Editing a minibinder against bacterial thioredoxin

The starting design is a 64-residue minibinder that lays its first strand along a surface of bacterial thioredoxin made mostly of loops. Every structure and every change in binding described here is a computational prediction, with nothing measured in the lab.

Target sequence: MADNMITLTDADFETQVLKSEKLTLVDFWAAWCGPCRALGVVLEDVAKTHEKQVKVGKMNVDEQPNTPAKYGVTTIPTLLLVKNGAVVDQIIGLVPKARIEEAIAKHA

Starting binder: DNYIYFAFFIRREEDGRIYTYIYDYYRREDSDDDDDIKLFEVSYLDEDGNIYSRRPKPGEKIPQ

The predicted pose of the binder on its target:
């Protein structure tokens, strides 16, 4: 079974996220960010259980500086919800799975 | 008892080198004051991947 989460880079963000037909969740994280690791575990479950509604990608802000800067991401963890090339919602901080699922349902 | 945890980060150049300054903070989920945040650690990450941490100085705030 293919992995339901993708690793995003500055180079592939346009093709993988902005041109995607699905609602895409973009998780901005860094290795030094403890709450980011906890959110990542939640997102693995979300990506699996909501495969038909959403595409989930992760972007490391230390390795990929341009996209976080472009979208003004200076606080992590941050989830951007992108649909039809536009940010339609965001969730900042470590939140319960239910908050993420509510946002998916709103925009899917 | 319900706290949301965050890390603010900013890159700065010092003496030709790039450092990432990290401000770890939390706030209560039910707080009605957006400025009711609690800074509890300040760190910097050098270009070699080393991280150095300290307690916030009295009155220290997250950069704008």
């Amino acid at each position: 079974m293919a992995d339901n989460m993708i690793t995003l880079t500055d180079a592939d963000f346009e093709t993988q996220v902005l041109k995607s037909e699905k609602l895409t969740l973009v998780d901005f994280w860094a290795a030094w960010c403890g709450p980011c690791r906890a959110l990542g575990v939640v997102l693995e479950d979300v990506a699996k259980t909501h495969e038909k509604q959403v595409k989930v990608g992760k972007m490391n802000v230390d390795e990929q500086p341009n996209t976080p800067a472009k979208y003004g991401v200076t606080t992590i963890p941050t989830l951007l919800l992108v649909k039809n090339g536009a940010v339609v919602d965001q969730i900042i901080g470590l939140v319960p799975k239910a908050r993420i699922e509510e946002a998916i349902a709103k925009h899917a | 008892d319900n706290y949301i945890y965050f890390a603010f980060f900013i890159r700065r150049e010092e003496d030709g080198r790039i450092y990432t300054y990290i401000y770890d903070y939390y706030r209560r989920e039910d707080s009605d004051d957006d400025d009711d945040i609690k800074l509890f650690e300040v760190s910097y990450l050098d270009e070699d991947g080393n991280i150095y941490s300290r307690r916030p100085k009295p009155g220290e705030k997250i950069p704008q």

Backbone hydrogen bonds fasten the strand, joining binder Ala7 to target Ile76 and binder Phe9 to target Thr74. The binder's Ile4, Tyr5 and Phe6 lie across the target's Gly93, Pro35, Thr75 and Ile92, while its Arg11 forms a salt bridge with target Asp62. Binder Ala7, Phe9 and Ile22 all touch the target's Trp32. Each mutant is made from, and compared with, the best design so far, called the incumbent.

What does F6N do in the first strand? Its predicted effect is about neutral, and the incumbent stays. Phe6 rests against the target's Thr75, Ile92 and Gly93; asparagine keeps the Thr75 contact and hydrogen-bonds to the Gly93 backbone. Binder Arg27 also gains a hydrogen bond to the target's Ile92 backbone, while Ala7 loses touch with target Trp32. The new polar contacts may offset the lost packing.

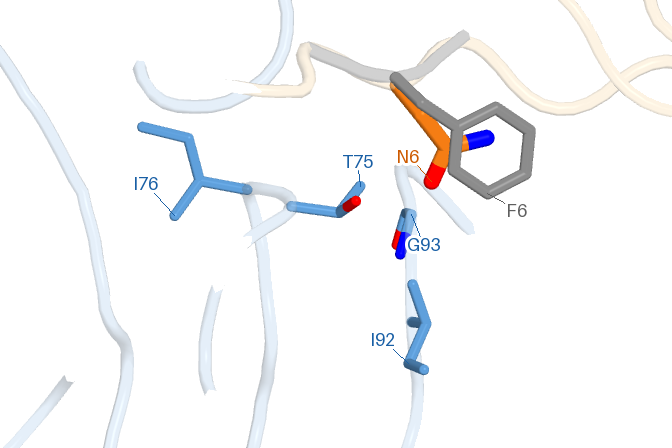
F6N beside target Thr75, Ile76, Ile92 and Gly93, with the old side chain gray, the new one orange and target residues blue. Throughout, dashed lines are the polar contacts of just the one model drawn; the text counts only contacts that most of the models share.

What about A7Q next door? The predicted effect is negative. Ala7 sets its methyl group against target Trp32 as its backbone bonds to Ile76, but the mutant cannot be placed reliably on the target. A polar amide may be costly so close to paired backbones, where water has little access.

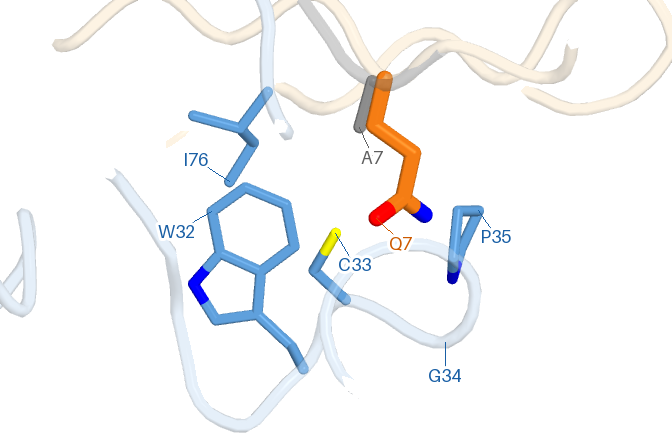
A7Q with target Trp32, Cys33, Gly34, Pro35 and Ile76.

How does F8R fare? Predicted binding hardly moves, so the edit is dropped. Arginine lies against target Thr74 as phenylalanine did, perhaps because its long carbon stem can stand in for the ring. A new salt bridge between binder Glu29 and target Arg99 brings no clear overall gain.

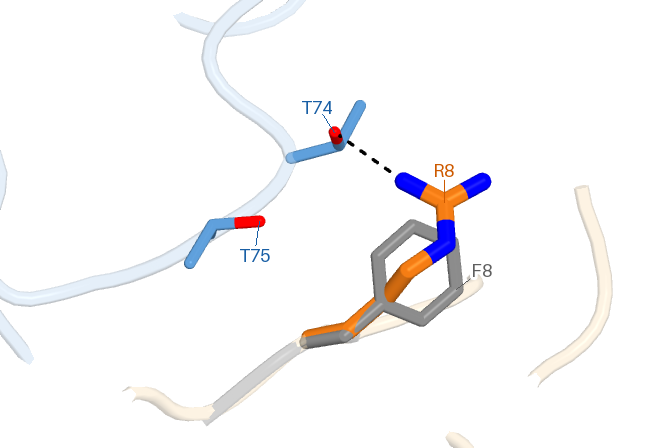
F8R next to target Thr74 and Thr75.

What happens with F6I, R11M and L45M together? The effect is strongly negative, with no dependable bound structure. Methionine cannot reproduce Arg11's salt bridge to target Asp62 or its hydrogen bond to the Val61 backbone. Yet the Phe6 ring is also gone, as is Leu45, which grazed target Trp32 and Asp62 from the third strand, so no single edit can be blamed.

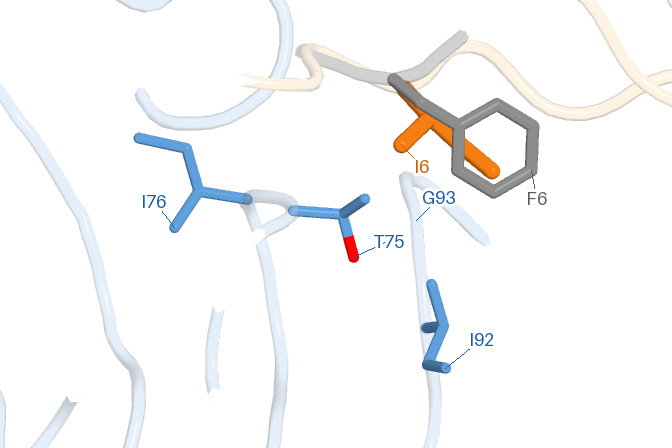
F6I among target Thr75, Ile76, Ile92 and Gly93.

And R11F paired with I22E? This has a large negative effect, and the binder's position becomes uncertain. One edit removes the positive charge facing target Asp62; the other puts a carboxylate where Ile22, on the second strand, meets target Trp32. Either change could be costly.

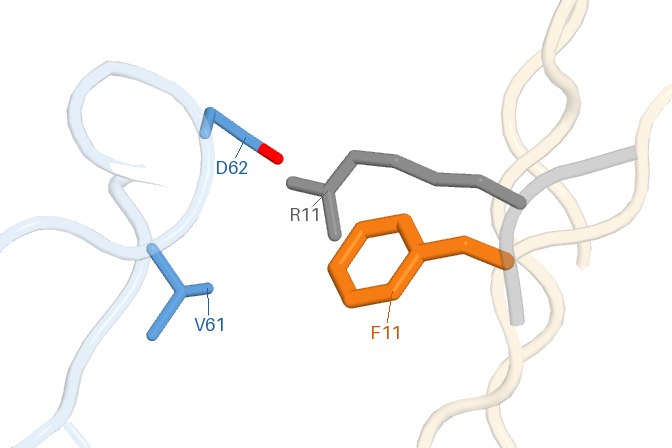
R11F near target Val61 and Asp62.

What comes of F6K, I22K and L45E? The prediction is sharply negative and offers no trustworthy placement. All three exchange a hydrophobic side chain for a charge, near target Ile92 or Trp32. Charged groups give up water reluctantly, which may explain the result, though their separate contributions are unknown.

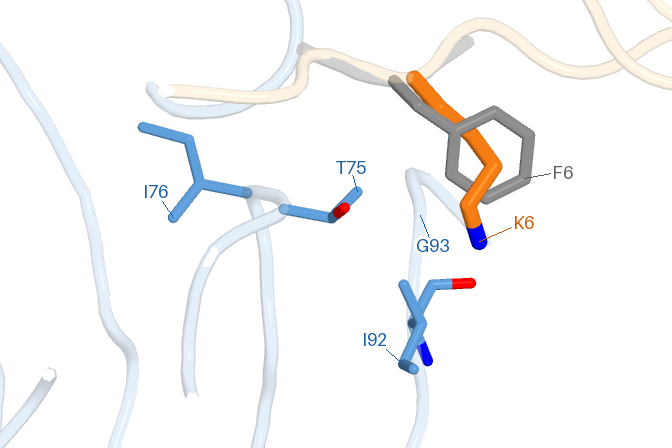
F6K laid onto the incumbent's pose, with target Thr75, Ile76, Ile92 and Gly93.

How do Y5Q, A7L and L45R play out? Their joint effect is strongly negative. Previously Tyr5 leaned on target Pro35, Ala7 touched Trp32, and Leu45 brushed Trp32 and Asp62. The mutant has no convincing bound arrangement, so its contacts cannot tell us which edit matters.

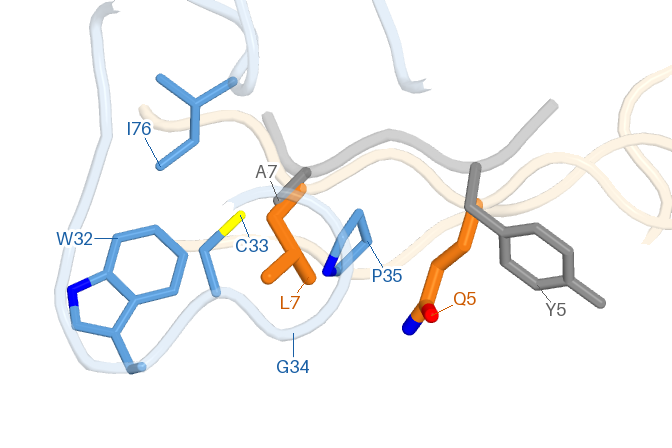
A7L and Y5Q with target Trp32, Cys33, Gly34, Pro35 and Ile76.

What if the edits are Y5M, F9T and I22M? The outcome is heavily negative, again without a reliable complex. Phe9 nestles among the target's Trp32, Val61, Val73, Thr74 and Ile76, a space threonine is probably too small to fill. The side chains facing target Pro35 and Trp32 change too, so that remains only one possible cause.

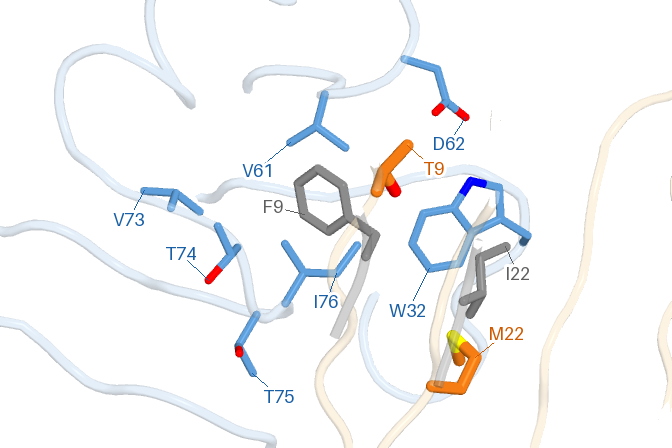
F9T and I22M laid onto the incumbent's pose, with target residues including Trp32, Val61, Val73 and Ile76.

What does A7K do alone? Its effect on predicted binding is strongly negative, and no clear placement emerges. Lysine brings a charge to the spot where alanine touches target Trp32 and pairs with Ile76. Together with the glutamine mutant, this suggests that the site disfavors polar side chains.

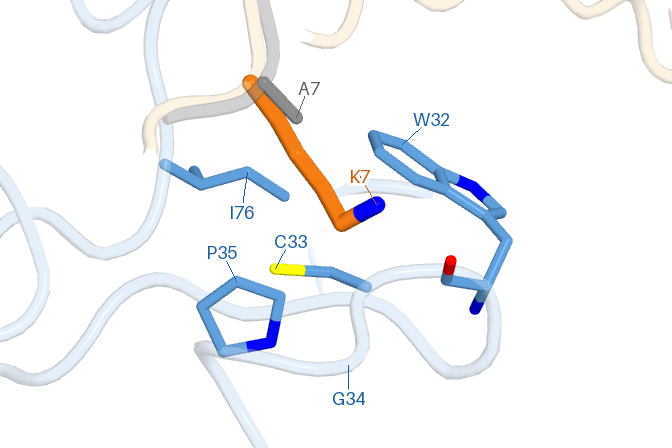
A7K laid onto the incumbent's pose, near target Trp32, Cys33, Pro35 and Ile76.

Where do F9W and R11K lead? The predicted effect is positive, and this mutant becomes the incumbent. Trp9 keeps all of phenylalanine's contacts and adds the target's Pro68 and Thr75. Lys11 preserves the salt bridge to target Asp62 but gives up the hydrogen bond to Val61. Elsewhere, binder Phe8 reaches target Thr75, and binder Glu29 pairs with target Arg99. The larger ring plausibly fills its largely hydrophobic site better, although neither edit is tested alone.

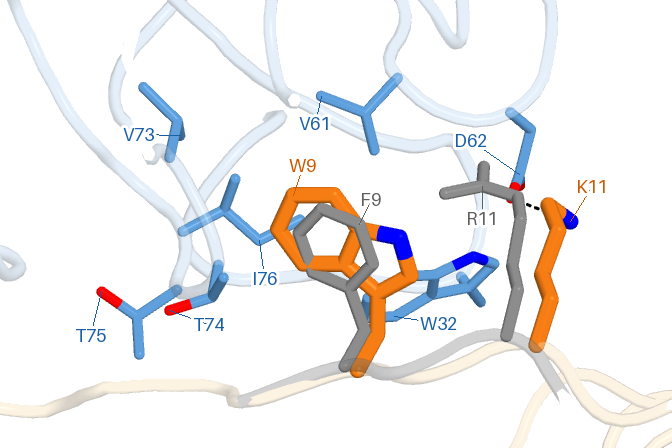
F9W and R11K with target residues including Trp32, Val61, Asp62, Thr75 and Ile76.

What follows from adding Y5P, I51R and S53R? The effect is positive, and all three are carried forward. In the incumbent, Tyr5 touches the target's Cys33, Pro35, Pro77 and Leu94 and shares a backbone hydrogen bond with Leu94. Proline retains Pro35, Leu94 and that bond, which its carbonyl can still accept. On the fourth strand, Arg51 hydrogen-bonds to the backbone of target Trp32, a residue Ile51 only skimmed, while position 53 makes no lasting contact before or after.

Other binder residues adjust as well: Thr20 meets target Trp32, Arg27 bonds to the Ile92 backbone, and Glu29 trades its Arg99 salt bridge for contact with target Pro96. A stiffer backbone or the new hydrogen bonds could be helping, but the credit belongs to the set.

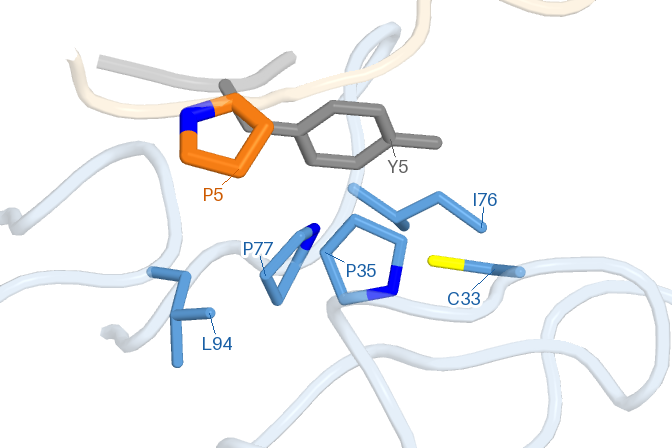
Y5P with target Cys33, Pro35, Ile76, Pro77 and Leu94.

How does the new incumbent respond to I22Q? The effect is strongly negative, leaving the bound arrangement in doubt. Ile22 offers a hydrocarbon surface to target Trp32, and a flexible, polar glutamine is probably a poor replacement. This time the loss traces to position 22 alone.

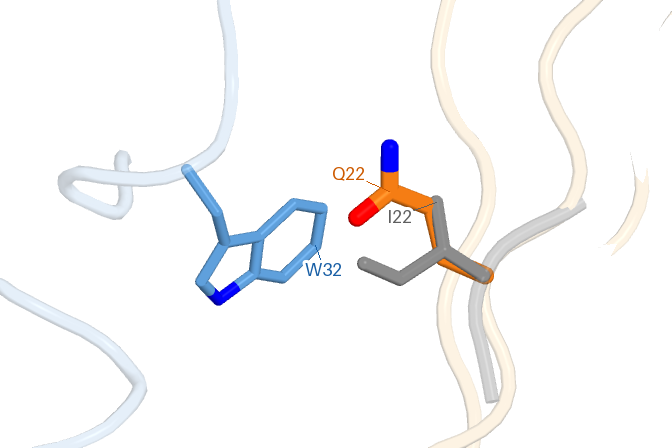
I22Q beside target Trp32.

What about A7L by itself? The predicted effect is roughly neutral, so alanine stays. Leucine keeps the contact with target Trp32 and the backbone bond to Ile76, and adds packing against Cys33 and Ile76. In this incumbent, at least, a larger side chain fits, which suggests that polarity more than bulk troubled glutamine and lysine.

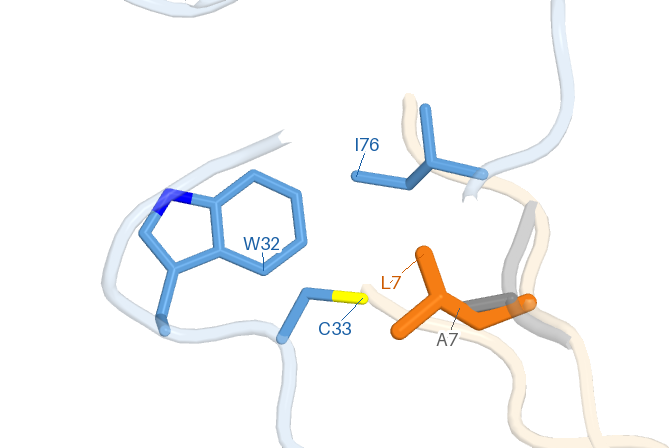
A7L with target Trp32, Cys33 and Ile76.

What does F8S bring? A large negative effect. Phe8 covers the target's Thr74 and Thr75, whereas Ser8 touches Trp32 and bonds to the Ile76 backbone, the role Ala7 had played. Ala7 loses target Trp32, and Trp9 loses both target Val73 and its backbone bond to Thr74. The strand appears to slip out of register. Since arginine was tolerated earlier, a sizeable side chain here may help keep it aligned.

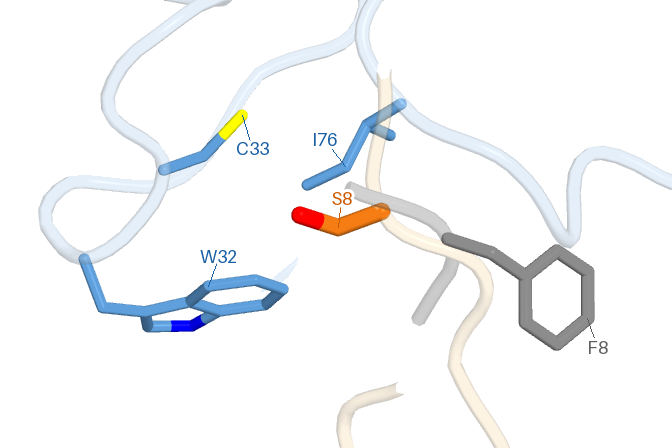
F8S with the old binder laid onto the new pose, near target Trp32, Cys33 and Ile76.

How do T20V and R51E do as a pair? The result is strongly negative, with no secure placement on the target. Valine removes the hydroxyl of Thr20, which sits against target Trp32, and glutamate cannot donate the hydrogen bond that Arg51 gives to the Trp32 backbone. The charge reversal is a plausible cause, but the valine cannot be cleared.

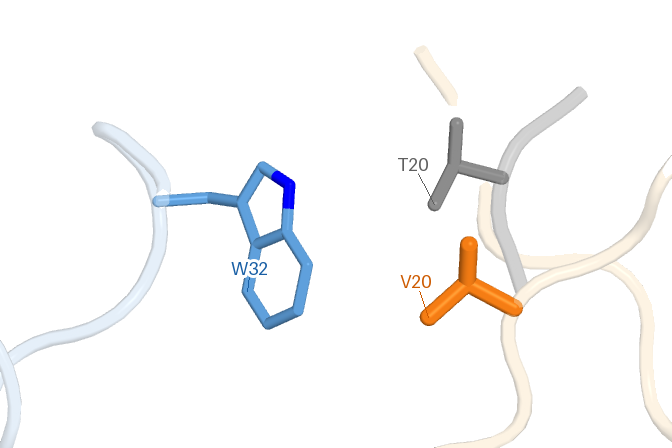
T20V laid onto the incumbent's pose, beside target Trp32.

What happens with E14I, further along the first strand? Its predicted effect is positive, making this mutant the incumbent. Neither glutamate nor isoleucine has a persistent contact with the target, so the contacts do not explain the gain. One possibility is that isoleucine, which favors strands, steadies the binder's own fold.

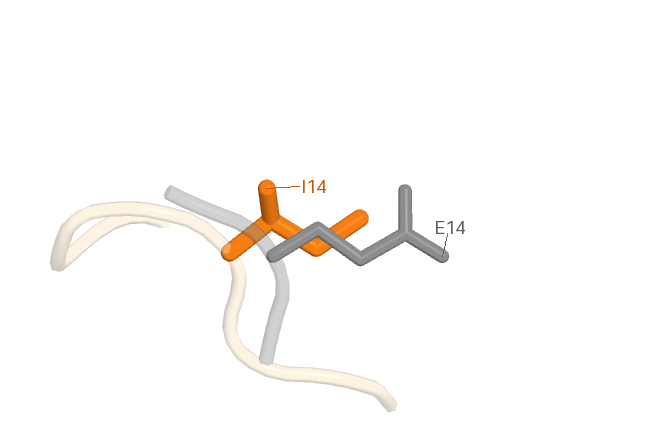
E14I, with no target residue near enough to be drawn.

And L45F on the third strand? It comes out strongly negative. Leu45 by now rests on target Trp32, as does the phenylalanine, but contacts shift elsewhere. Binder Phe6 gains target Gly93, and binder Tyr25 touches and hydrogen-bonds to target Thr75. Meanwhile Ile4 loses target Val95, and Pro5 loses its packing and backbone bond with target Leu94. The bulkier ring may tilt the binder, lifting the start of its first strand.

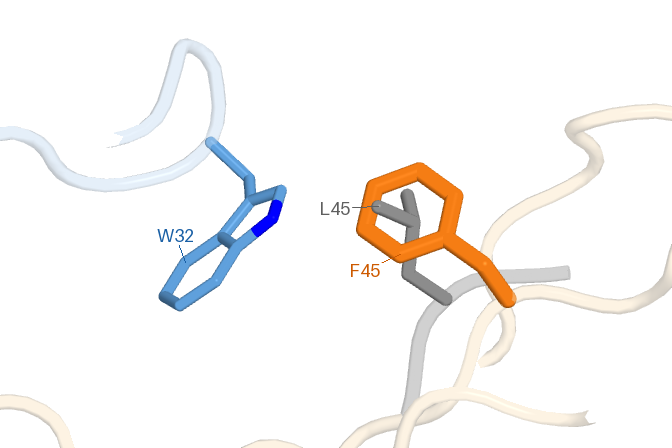
L45F next to target Trp32.

What does I22L change? The predicted effect is large and negative. Leucine still touches target Trp32, but binder Ala7 no longer does, a small difference that hardly accounts for the outcome. Because leucine and isoleucine differ only in branching, position 22 seems to need a particular shape as well as hydrophobicity.

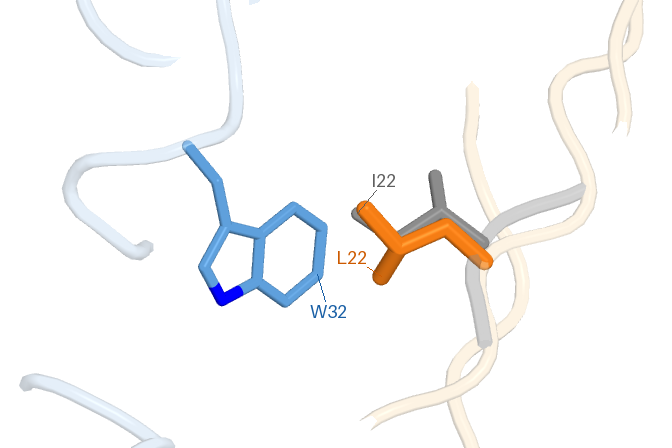
I22L alongside target Trp32.

How does the loop edit E29M turn out? Predicted binding is essentially unchanged, and glutamate is retained. Both side chains lie against target Pro96, suggesting that this contact does not depend on charge.

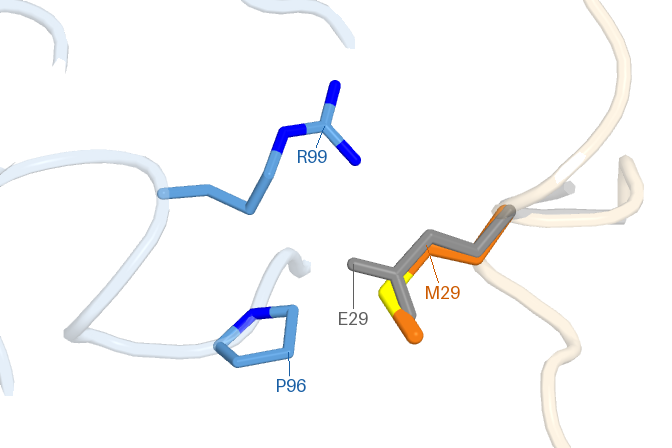
E29M with target Pro96 and Arg99.

The best design overall carries Y5P, F9W, R11K, E14I, I51R and S53R. It is predicted to bind far better than the start, and its interface is modelled with confidence.

Final binder: DNYIPFAFWIKREIDGRIYTYIYDYYRREDSDDDDDIKLFEVSYLDEDGNRYRRRPKPGEKIPQ

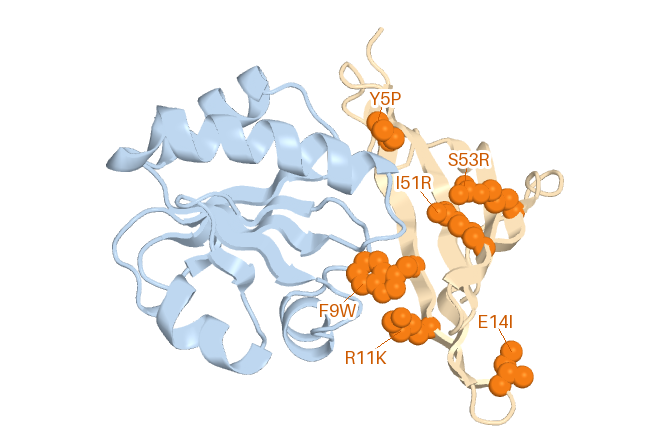
The final complex, with the target pale blue, the binder pale orange and side chains that differ from the start as orange spheres.

Against this target, the predictions favor a first strand held in register, with backbone hydrogen bonds from binder positions 5 and 7 to target Leu94 and Ile76. Proline is compatible with position 5, and position 7 suits a nonpolar residue, either alanine or leucine. Position 8 appears to need a substantial side chain over target Thr74. The best design puts a large aromatic, tryptophan, at 9 among target Trp32, Val61, Val73 and Ile76, and a positive charge at 11 opposite target Asp62. There is some latitude at 6 and 29, which accept asparagine and methionine respectively.

The predictions also favor a closely fitted cradle for target Trp32, built from the binder's Ala7, Trp9, Thr20, Ile22 and Leu45, with Arg51 bonding to the Trp32 backbone. They argue against glutamine or lysine at 7, serine at 8, phenylalanine at 45, and replacing Ile22, even with something as similar as leucine.